# Fitting a nanobody to the helices of a TetR regulator

A helical protein surface poses a mixed chemical problem. Its charged side chains are already well served by water, while its oily ones reward only a partner of matching shape. A binder has to cover the second kind without stranding the first.

Here the target was a TetR family transcriptional regulator from an unclassified Pseudobutyrivibrio, and the binder was a nanobody. All structures and outcomes came from computer prediction, with nothing measured at the bench.

Target sequence: MARRKKEEAIVHQERIAEAAMELFKTKGISNTKMDEIAAAAGYGKATLYVYFKNKQEIISFLAYYSFSKLKDAIVQAVEVGNERKEIFLGVCKSIESFEKDYPDFFRMSLGNVTESIEPESKWAKFTYEVGEEINKIIIQYLEDGVSSRVFSKIDNYYEGIFRIWGMVSGLIMISGSKENYLKSETSFDREKFLEEGYVKIYETLLL

Starting nanobody: DVQLVESGGGLVQPGGSLRLSCAASESTIRYYSMAWYRQGPGEQRELVAVIYTSGGTDYADSVKGRFTISRDNAKNMVYLLMSNLRPEDTAVYYCNRLLGTPWGQGTQVTVSS

Residues are numbered sequentially along each chain, without an antibody numbering scheme. The starting nanobody could not be placed reliably on the target, and it stood as the best design so far until a variant beat it.

## Round 1: L99I

L99I, in the binder's CDR3 loop, was predicted to give a worse binder. Isoleucine is as oily as leucine but branches closer to the backbone. Neither design had a dependable binding position, so contacts could not explain the difference.

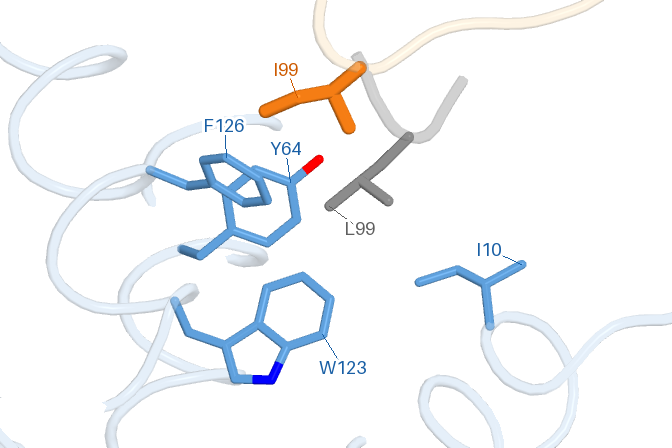
L99I near target Ile10, Tyr64, Trp123 and Phe126, with the old side chain gray, the new one orange and target residues blue. Throughout, dashed lines are the polar contacts of just the one model drawn; the text counts only contacts that most of the models share.

## Round 2: R30E, S33G and Y52V

With R30E and S33G in CDR1 and Y52V in CDR2, binding was expected to weaken. The set reversed a charge, removed a small polar side chain and shrank an aromatic one. The placement remained uncertain, and no single substitution could be blamed.

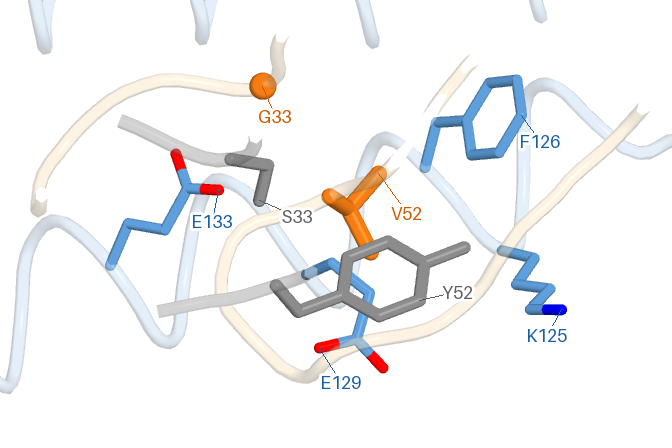
Y52V and S33G with target Lys125, Phe126, Glu129 and Glu133.

## Round 3: S33A

Predicted affinity went up with S33A, which became the best design so far. The nanobody now settled into a credible position, with its Ala33 just brushing target Lys71 and Glu133. Such faint contact suggested that the benefit lay in shedding the serine hydroxyl, which may have fitted poorly there.

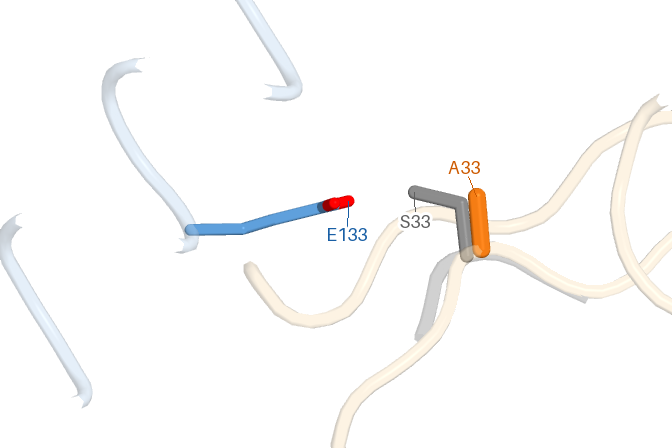
S33A beside target Glu133.

## Round 4: A33N

The A33N variant was predicted to lose a great deal of affinity. Alanine's light touch on target Lys71 and Glu133 gave way to a complex that could not be modelled reliably. Asparagine is larger and more polar, and the space probably could not accommodate it. Ala33 stayed.

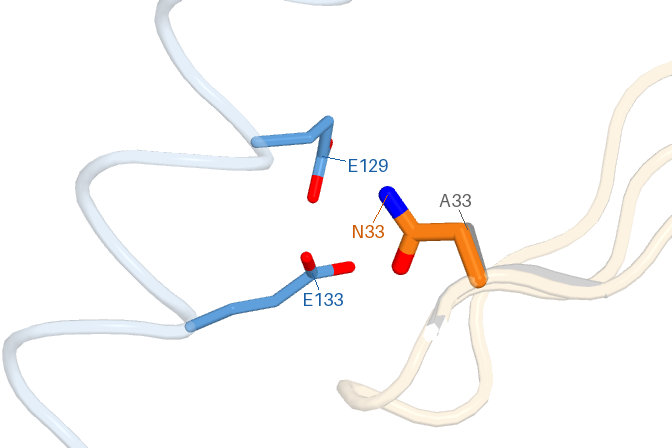
A33N laid onto the earlier design's pose, with target Glu129 and Glu133.

## Round 5: L99F

L99F outperformed the best design so far in predicted binding and was carried forward. The binder's Leu99 had rested against target Ile10, Tyr64 and Trp123. Phenylalanine kept those partners and also reached Phe126, although framework Arg45 lost its packing against target Glu8. A broad, nonpolar ring probably filled this largely aromatic patch more completely.

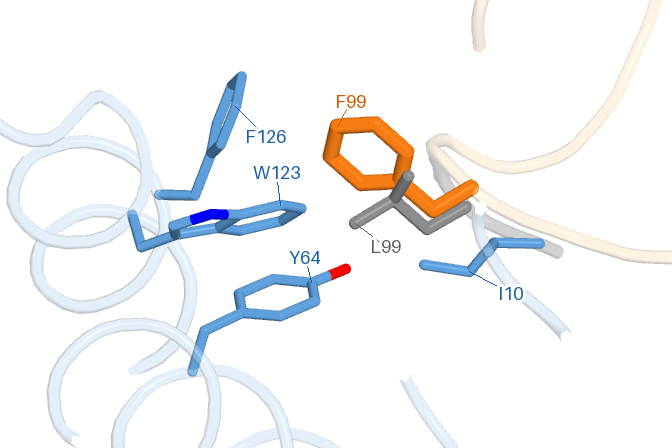
L99F among target Ile10, Tyr64, Trp123 and Phe126.

## Round 6: Y32F, A33P and F99H

Against the best design so far, the variant with Y32F, A33P and F99H was predicted to be much weaker, and its placement became unreliable. Binder Tyr32 had leaned on target Lys71 and hydrogen-bonded to Asp72, a bond phenylalanine's side chain cannot make. Proline constrained the backbone beside target Glu133, and histidine brought polarity to the aromatic patch. Any of these could have been costly.

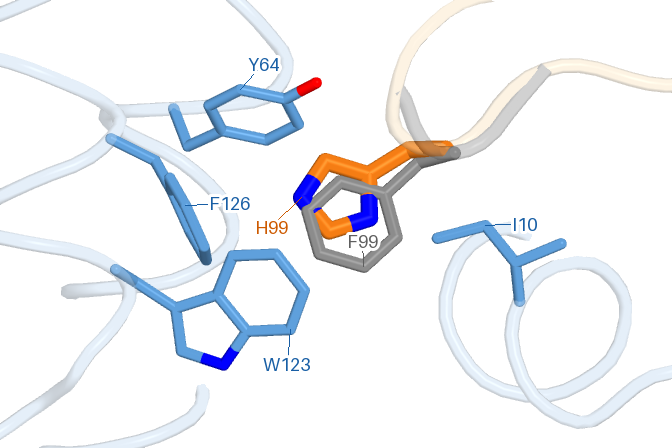
F99H laid onto the earlier design's pose, with target Ile10, Tyr64, Trp123 and Phe126.

## Round 7: A33G, Y52F and G100S

A33G, Y52F and G100S together made what was probably a better binder, by the prediction, and all three were kept. Where Ala33 had only grazed target Glu133, Gly33 formed a backbone hydrogen bond to it. Tyr52 had lain against target Glu129, whereas Phe52 also reached Phe126 and Glu133. Position 100, in CDR3, had no consistent target contact before or after.

The binder's CDR2 gained further hydrogen bonds: Thr53's backbone to target Glu133, Ser54 to Glu129, and Thr57's backbone to Lys125. Trimming positions 33 and 52 may have let the loops sit closer, though the credit belonged to the set. Glycine at 33 had also appeared in round 2's losing combination, so it was no guarantee by itself.

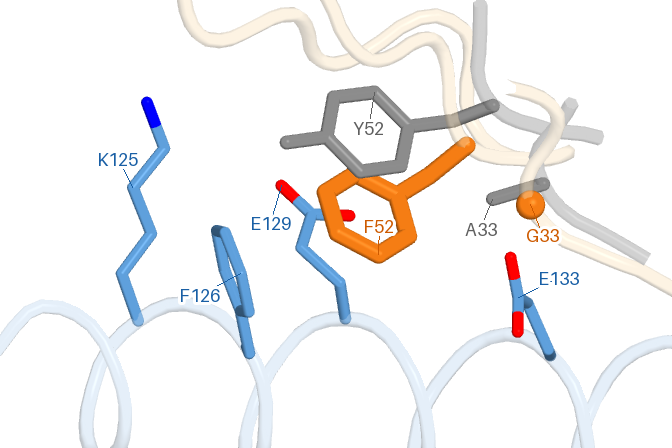
Y52F and A33G with target Lys125, Phe126, Glu129 and Glu133.

## Round 8: F52M and F99Y

Introducing F52M and F99Y was expected to weaken binding sharply. The two binder rings had flanked target Phe126, and with both altered no trustworthy arrangement emerged. Methionine lacks a flat aromatic face, while tyrosine adds a hydroxyl that needs room and a partner. Their effects could not be separated.

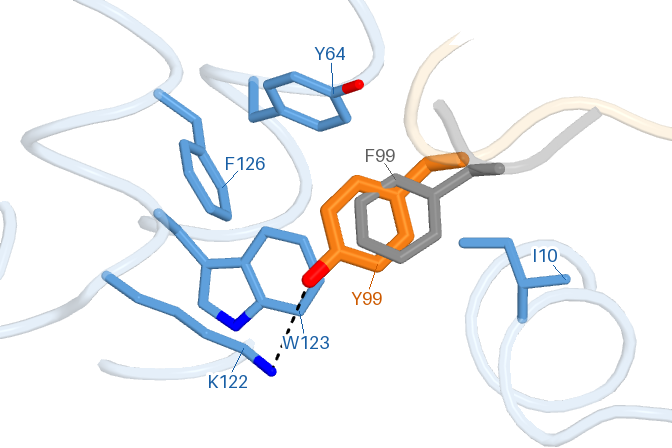
F99Y with target Ile10, Tyr64, Lys122, Trp123 and Phe126.

## Round 9: Y32P and L98I

Computed affinity fell steeply with Y32P and L98I. Binder Tyr32 had touched target Lys71 and Val75 and bonded to Asp72, while Leu98 in CDR3 had pressed against Phe126. The variant had no reliable position. Proline may have distorted CDR1, or isoleucine's different branching may have spoiled the fit in CDR3.

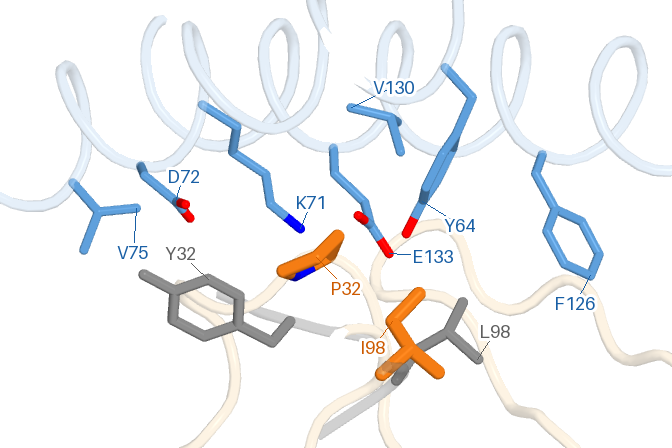
Y32P and L98I laid onto the earlier design's pose, with target residues including Lys71, Asp72, Val75 and Phe126.

## Round 10: Y31Q and F99Y

The Y31Q and F99Y variant was predicted to lose much of its affinity, and again the complex was uncertain. Binder Tyr31, in CDR1, had covered target Val75, Glu79 and Ile137, hydrogen-bonding to Glu79 and, through its backbone, to Lys71. Glutamine offers far less nonpolar surface. Tyr99 had now featured in two large losses, which cast suspicion on its hydroxyl without isolating it.

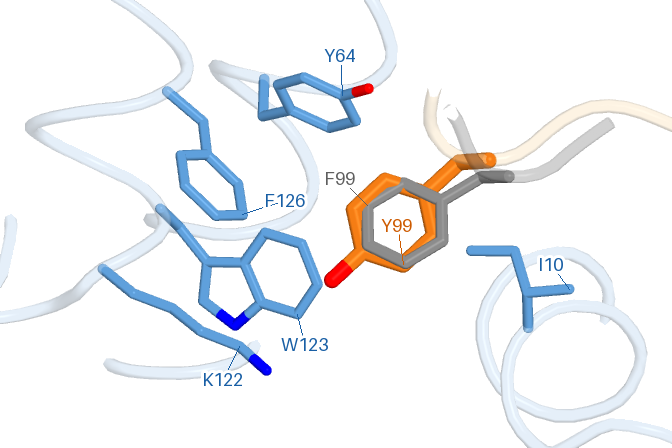
F99Y shown against target Ile10, Tyr64, Lys122, Trp123 and Phe126.

## Round 11: Y31F

Y31F roughly matched the best design so far in predicted binding and was not adopted. Phenylalanine kept the packing against target Val75, Glu79 and Ile137 and the backbone bond to Lys71. The hydrogen bond to Glu79 disappeared, as did binder Trp103's contact with target Glu8. The hydroxyl at position 31 therefore seemed dispensable.

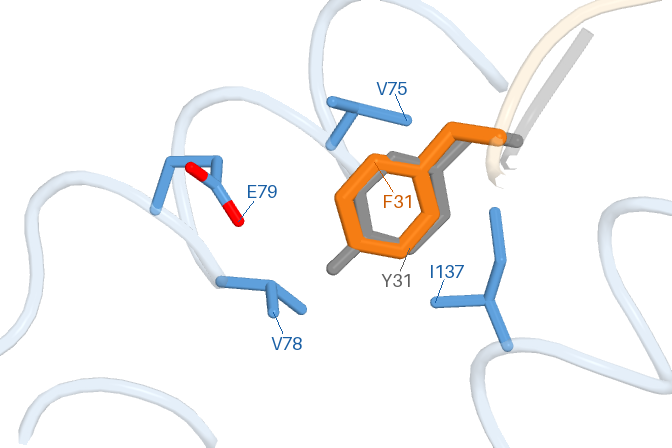
Y31F with target Val75, Val78, Glu79 and Ile137.

## Round 12: T53I

Compared with the best design so far, T53I was modelled as a far weaker binder. Isoleucine lay against target Glu133 and Lys136 but lost threonine's backbone hydrogen bonds to both. A bulkier, oily side chain between these charges probably displaced the loop. Binder Trp103 also left target Glu8, but that loss had been tolerated in round 11.

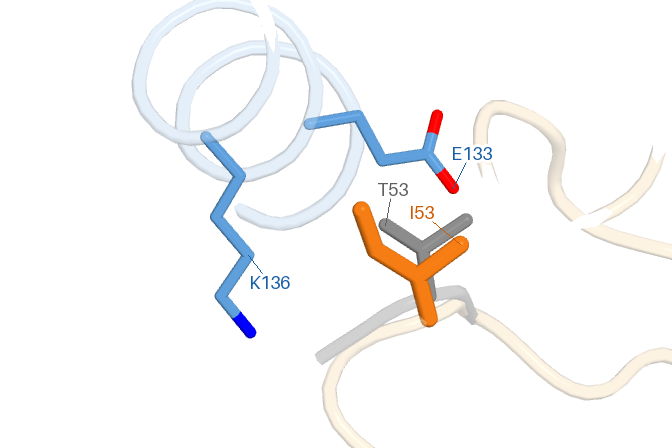
T53I with target Glu133 and Lys136.

## Round 13: Y31W and T53D

Y31W with T53D was predicted to be a better binder and became the best design so far. Trp31 kept the backbone bond to target Lys71 and the contacts with Val75 and Ile137, while trading Glu79 for Lys136 and Gln140. Asp53 preserved threonine's backbone bonds and its packing against Glu133, and added a salt bridge with target Lys136.

Elsewhere, binder Ser54 gained contact with target Glu132, and binder Arg30 lost its salt bridge with Glu79. Both the wider ring and the new charge pair plausibly helped, but neither substitution was tried alone.

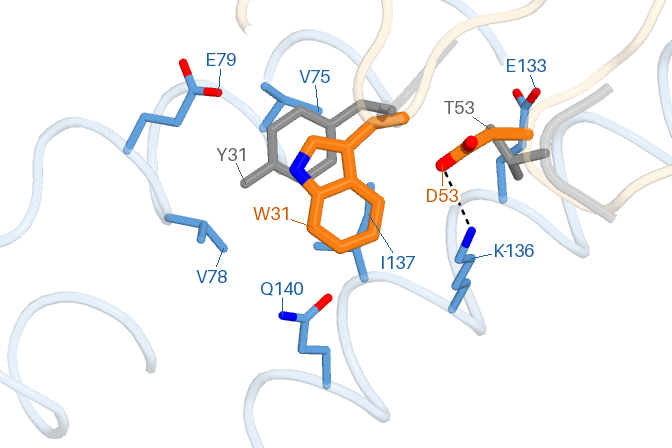
Y31W and T53D with target residues including Val75, Glu133, Lys136, Ile137 and Gln140.

## Round 14: Y32R

With Y32R, binding was expected to stay about the same. Arginine gave up tyrosine's contacts with target Lys71, Asp72 and Val75 and formed a salt bridge with Glu79. Binder Gly33 also lost its bond to target Glu133. The new charge pair may have offset these losses, but with no net gain Tyr32 stayed.

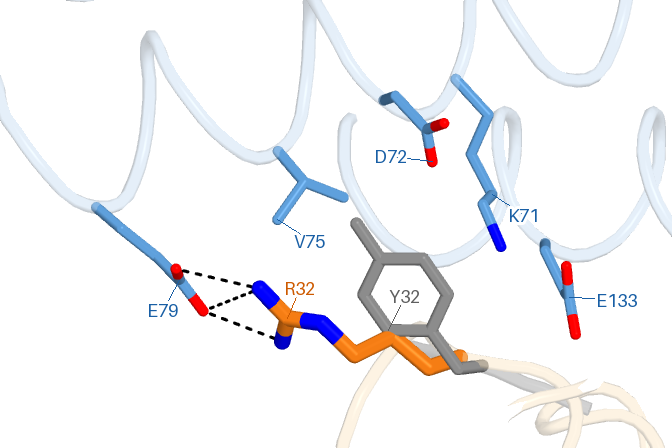
Y32R with target Lys71, Asp72, Val75, Glu79 and Glu133.

## Round 15: F99P

Predicted affinity went down with F99P. Proline only skimmed target Ile10 and Tyr64 and no longer reached Trp123 or Phe126. The neighbouring binder Leu98 lost Phe126 too, although Arg45 regained packing against target Glu8. The small, rigid residue probably left the aromatic patch underfilled.

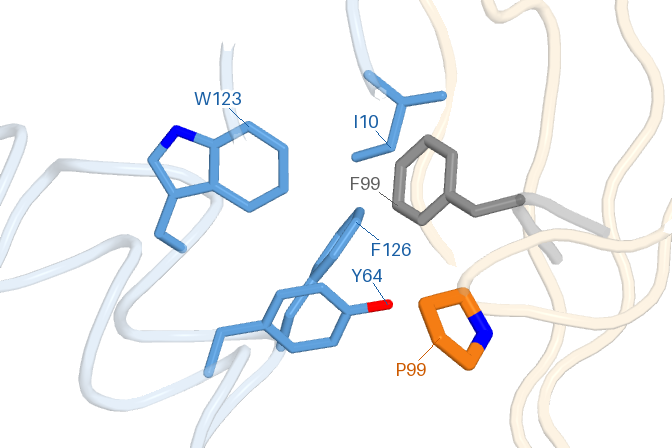
F99P with target Ile10, Tyr64, Trp123 and Phe126.

## Round 16: F52W and F99L

The F52W and F99L variant was predicted to lose affinity heavily. Trp52 touched the same target residues as phenylalanine had, while Leu99 gave up Phe126, reversing round 5's gain.

Binder Arg30 and Trp31 picked up polar contacts with target Glu79, but Trp31 left Lys136, Ser54 left Glu132, and Thr57 lost its bond to Lys125. The bulkier ring may have shifted CDR2, though its share of the loss was unknown.

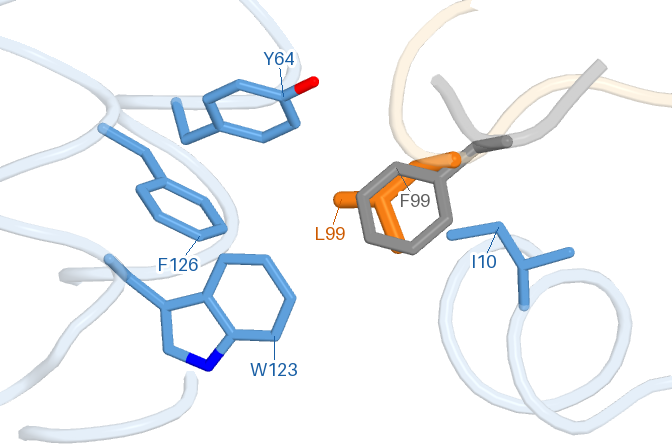
F99L with target Ile10, Tyr64, Trp123 and Phe126.

## Round 17: D58P

D58P, in CDR2, left the best design so far well ahead in predicted binding. Proline still touched target Phe126 but lost aspartate's salt bridge with Lys125. Binder Thr57's backbone bond to that lysine vanished too, and new packing between Asp53 and target Lys136 did not compensate. The missing charge, the stiffened backbone or both could have been responsible.

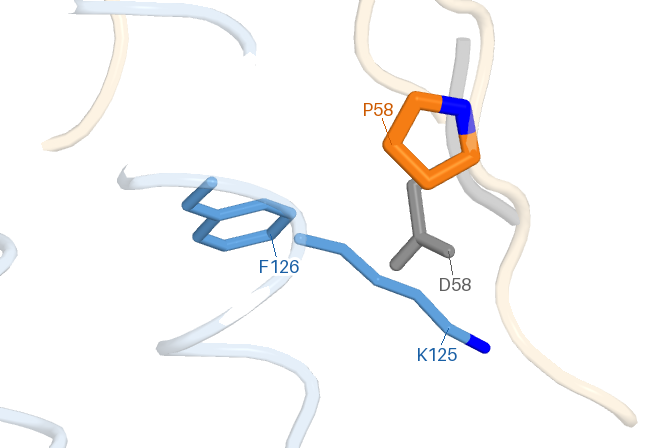
D58P with target Lys125 and Phe126.

## The resulting nanobody

The overall best was the round 13 design, carrying Y31W, S33G, Y52F, T53D, L99F and G100S. It was predicted to bind far better than the start, through a confidently modelled interface.

Final sequence: DVQLVESGGGLVQPGGSLRLSCAASESTIRWYGMAWYRQGPGEQRELVAVIFDSGGTDYADSVKGRFTISRDNAKNMVYLLMSNLRPEDTAVYYCNRLFSTPWGQGTQVTVSS

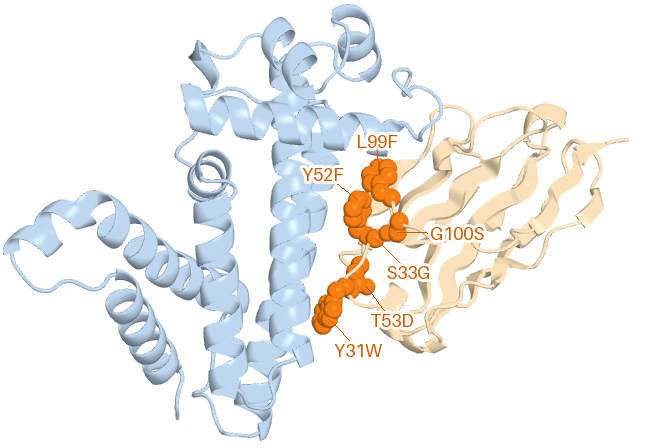
The whole final complex, with the target pale blue, the binder pale orange and side chains that differ from the start as orange spheres.

## What this target wants from a binder

The predictions favored nonpolar cover for the target's Ile10, Tyr64, Trp123 and Phe126. Phenylalanine served best at binder position 99, with Leu98 and Phe52 also meeting Phe126. Leucine and proline at 99 did less well, and histidine and tyrosine appeared only in losing combinations.

In CDR1, they favored an aromatic ring at 31 over target Val75 and Ile137, with tryptophan in the best design. Position 32 accepted tyrosine or arginine. Position 33 suited alanine or, in the right company, glycine, whose backbone bonded to target Glu133.

In CDR2, the favored design paired Asp53 with target Lys136 and Asp58 with Lys125, supported by hydrogen bonds from positions 53, 54 and 57. Framework Arg45 added a salt bridge with target Glu8. The predictions argued against a larger polar side chain at 33, an oily one at 53, and proline at 58 or 99.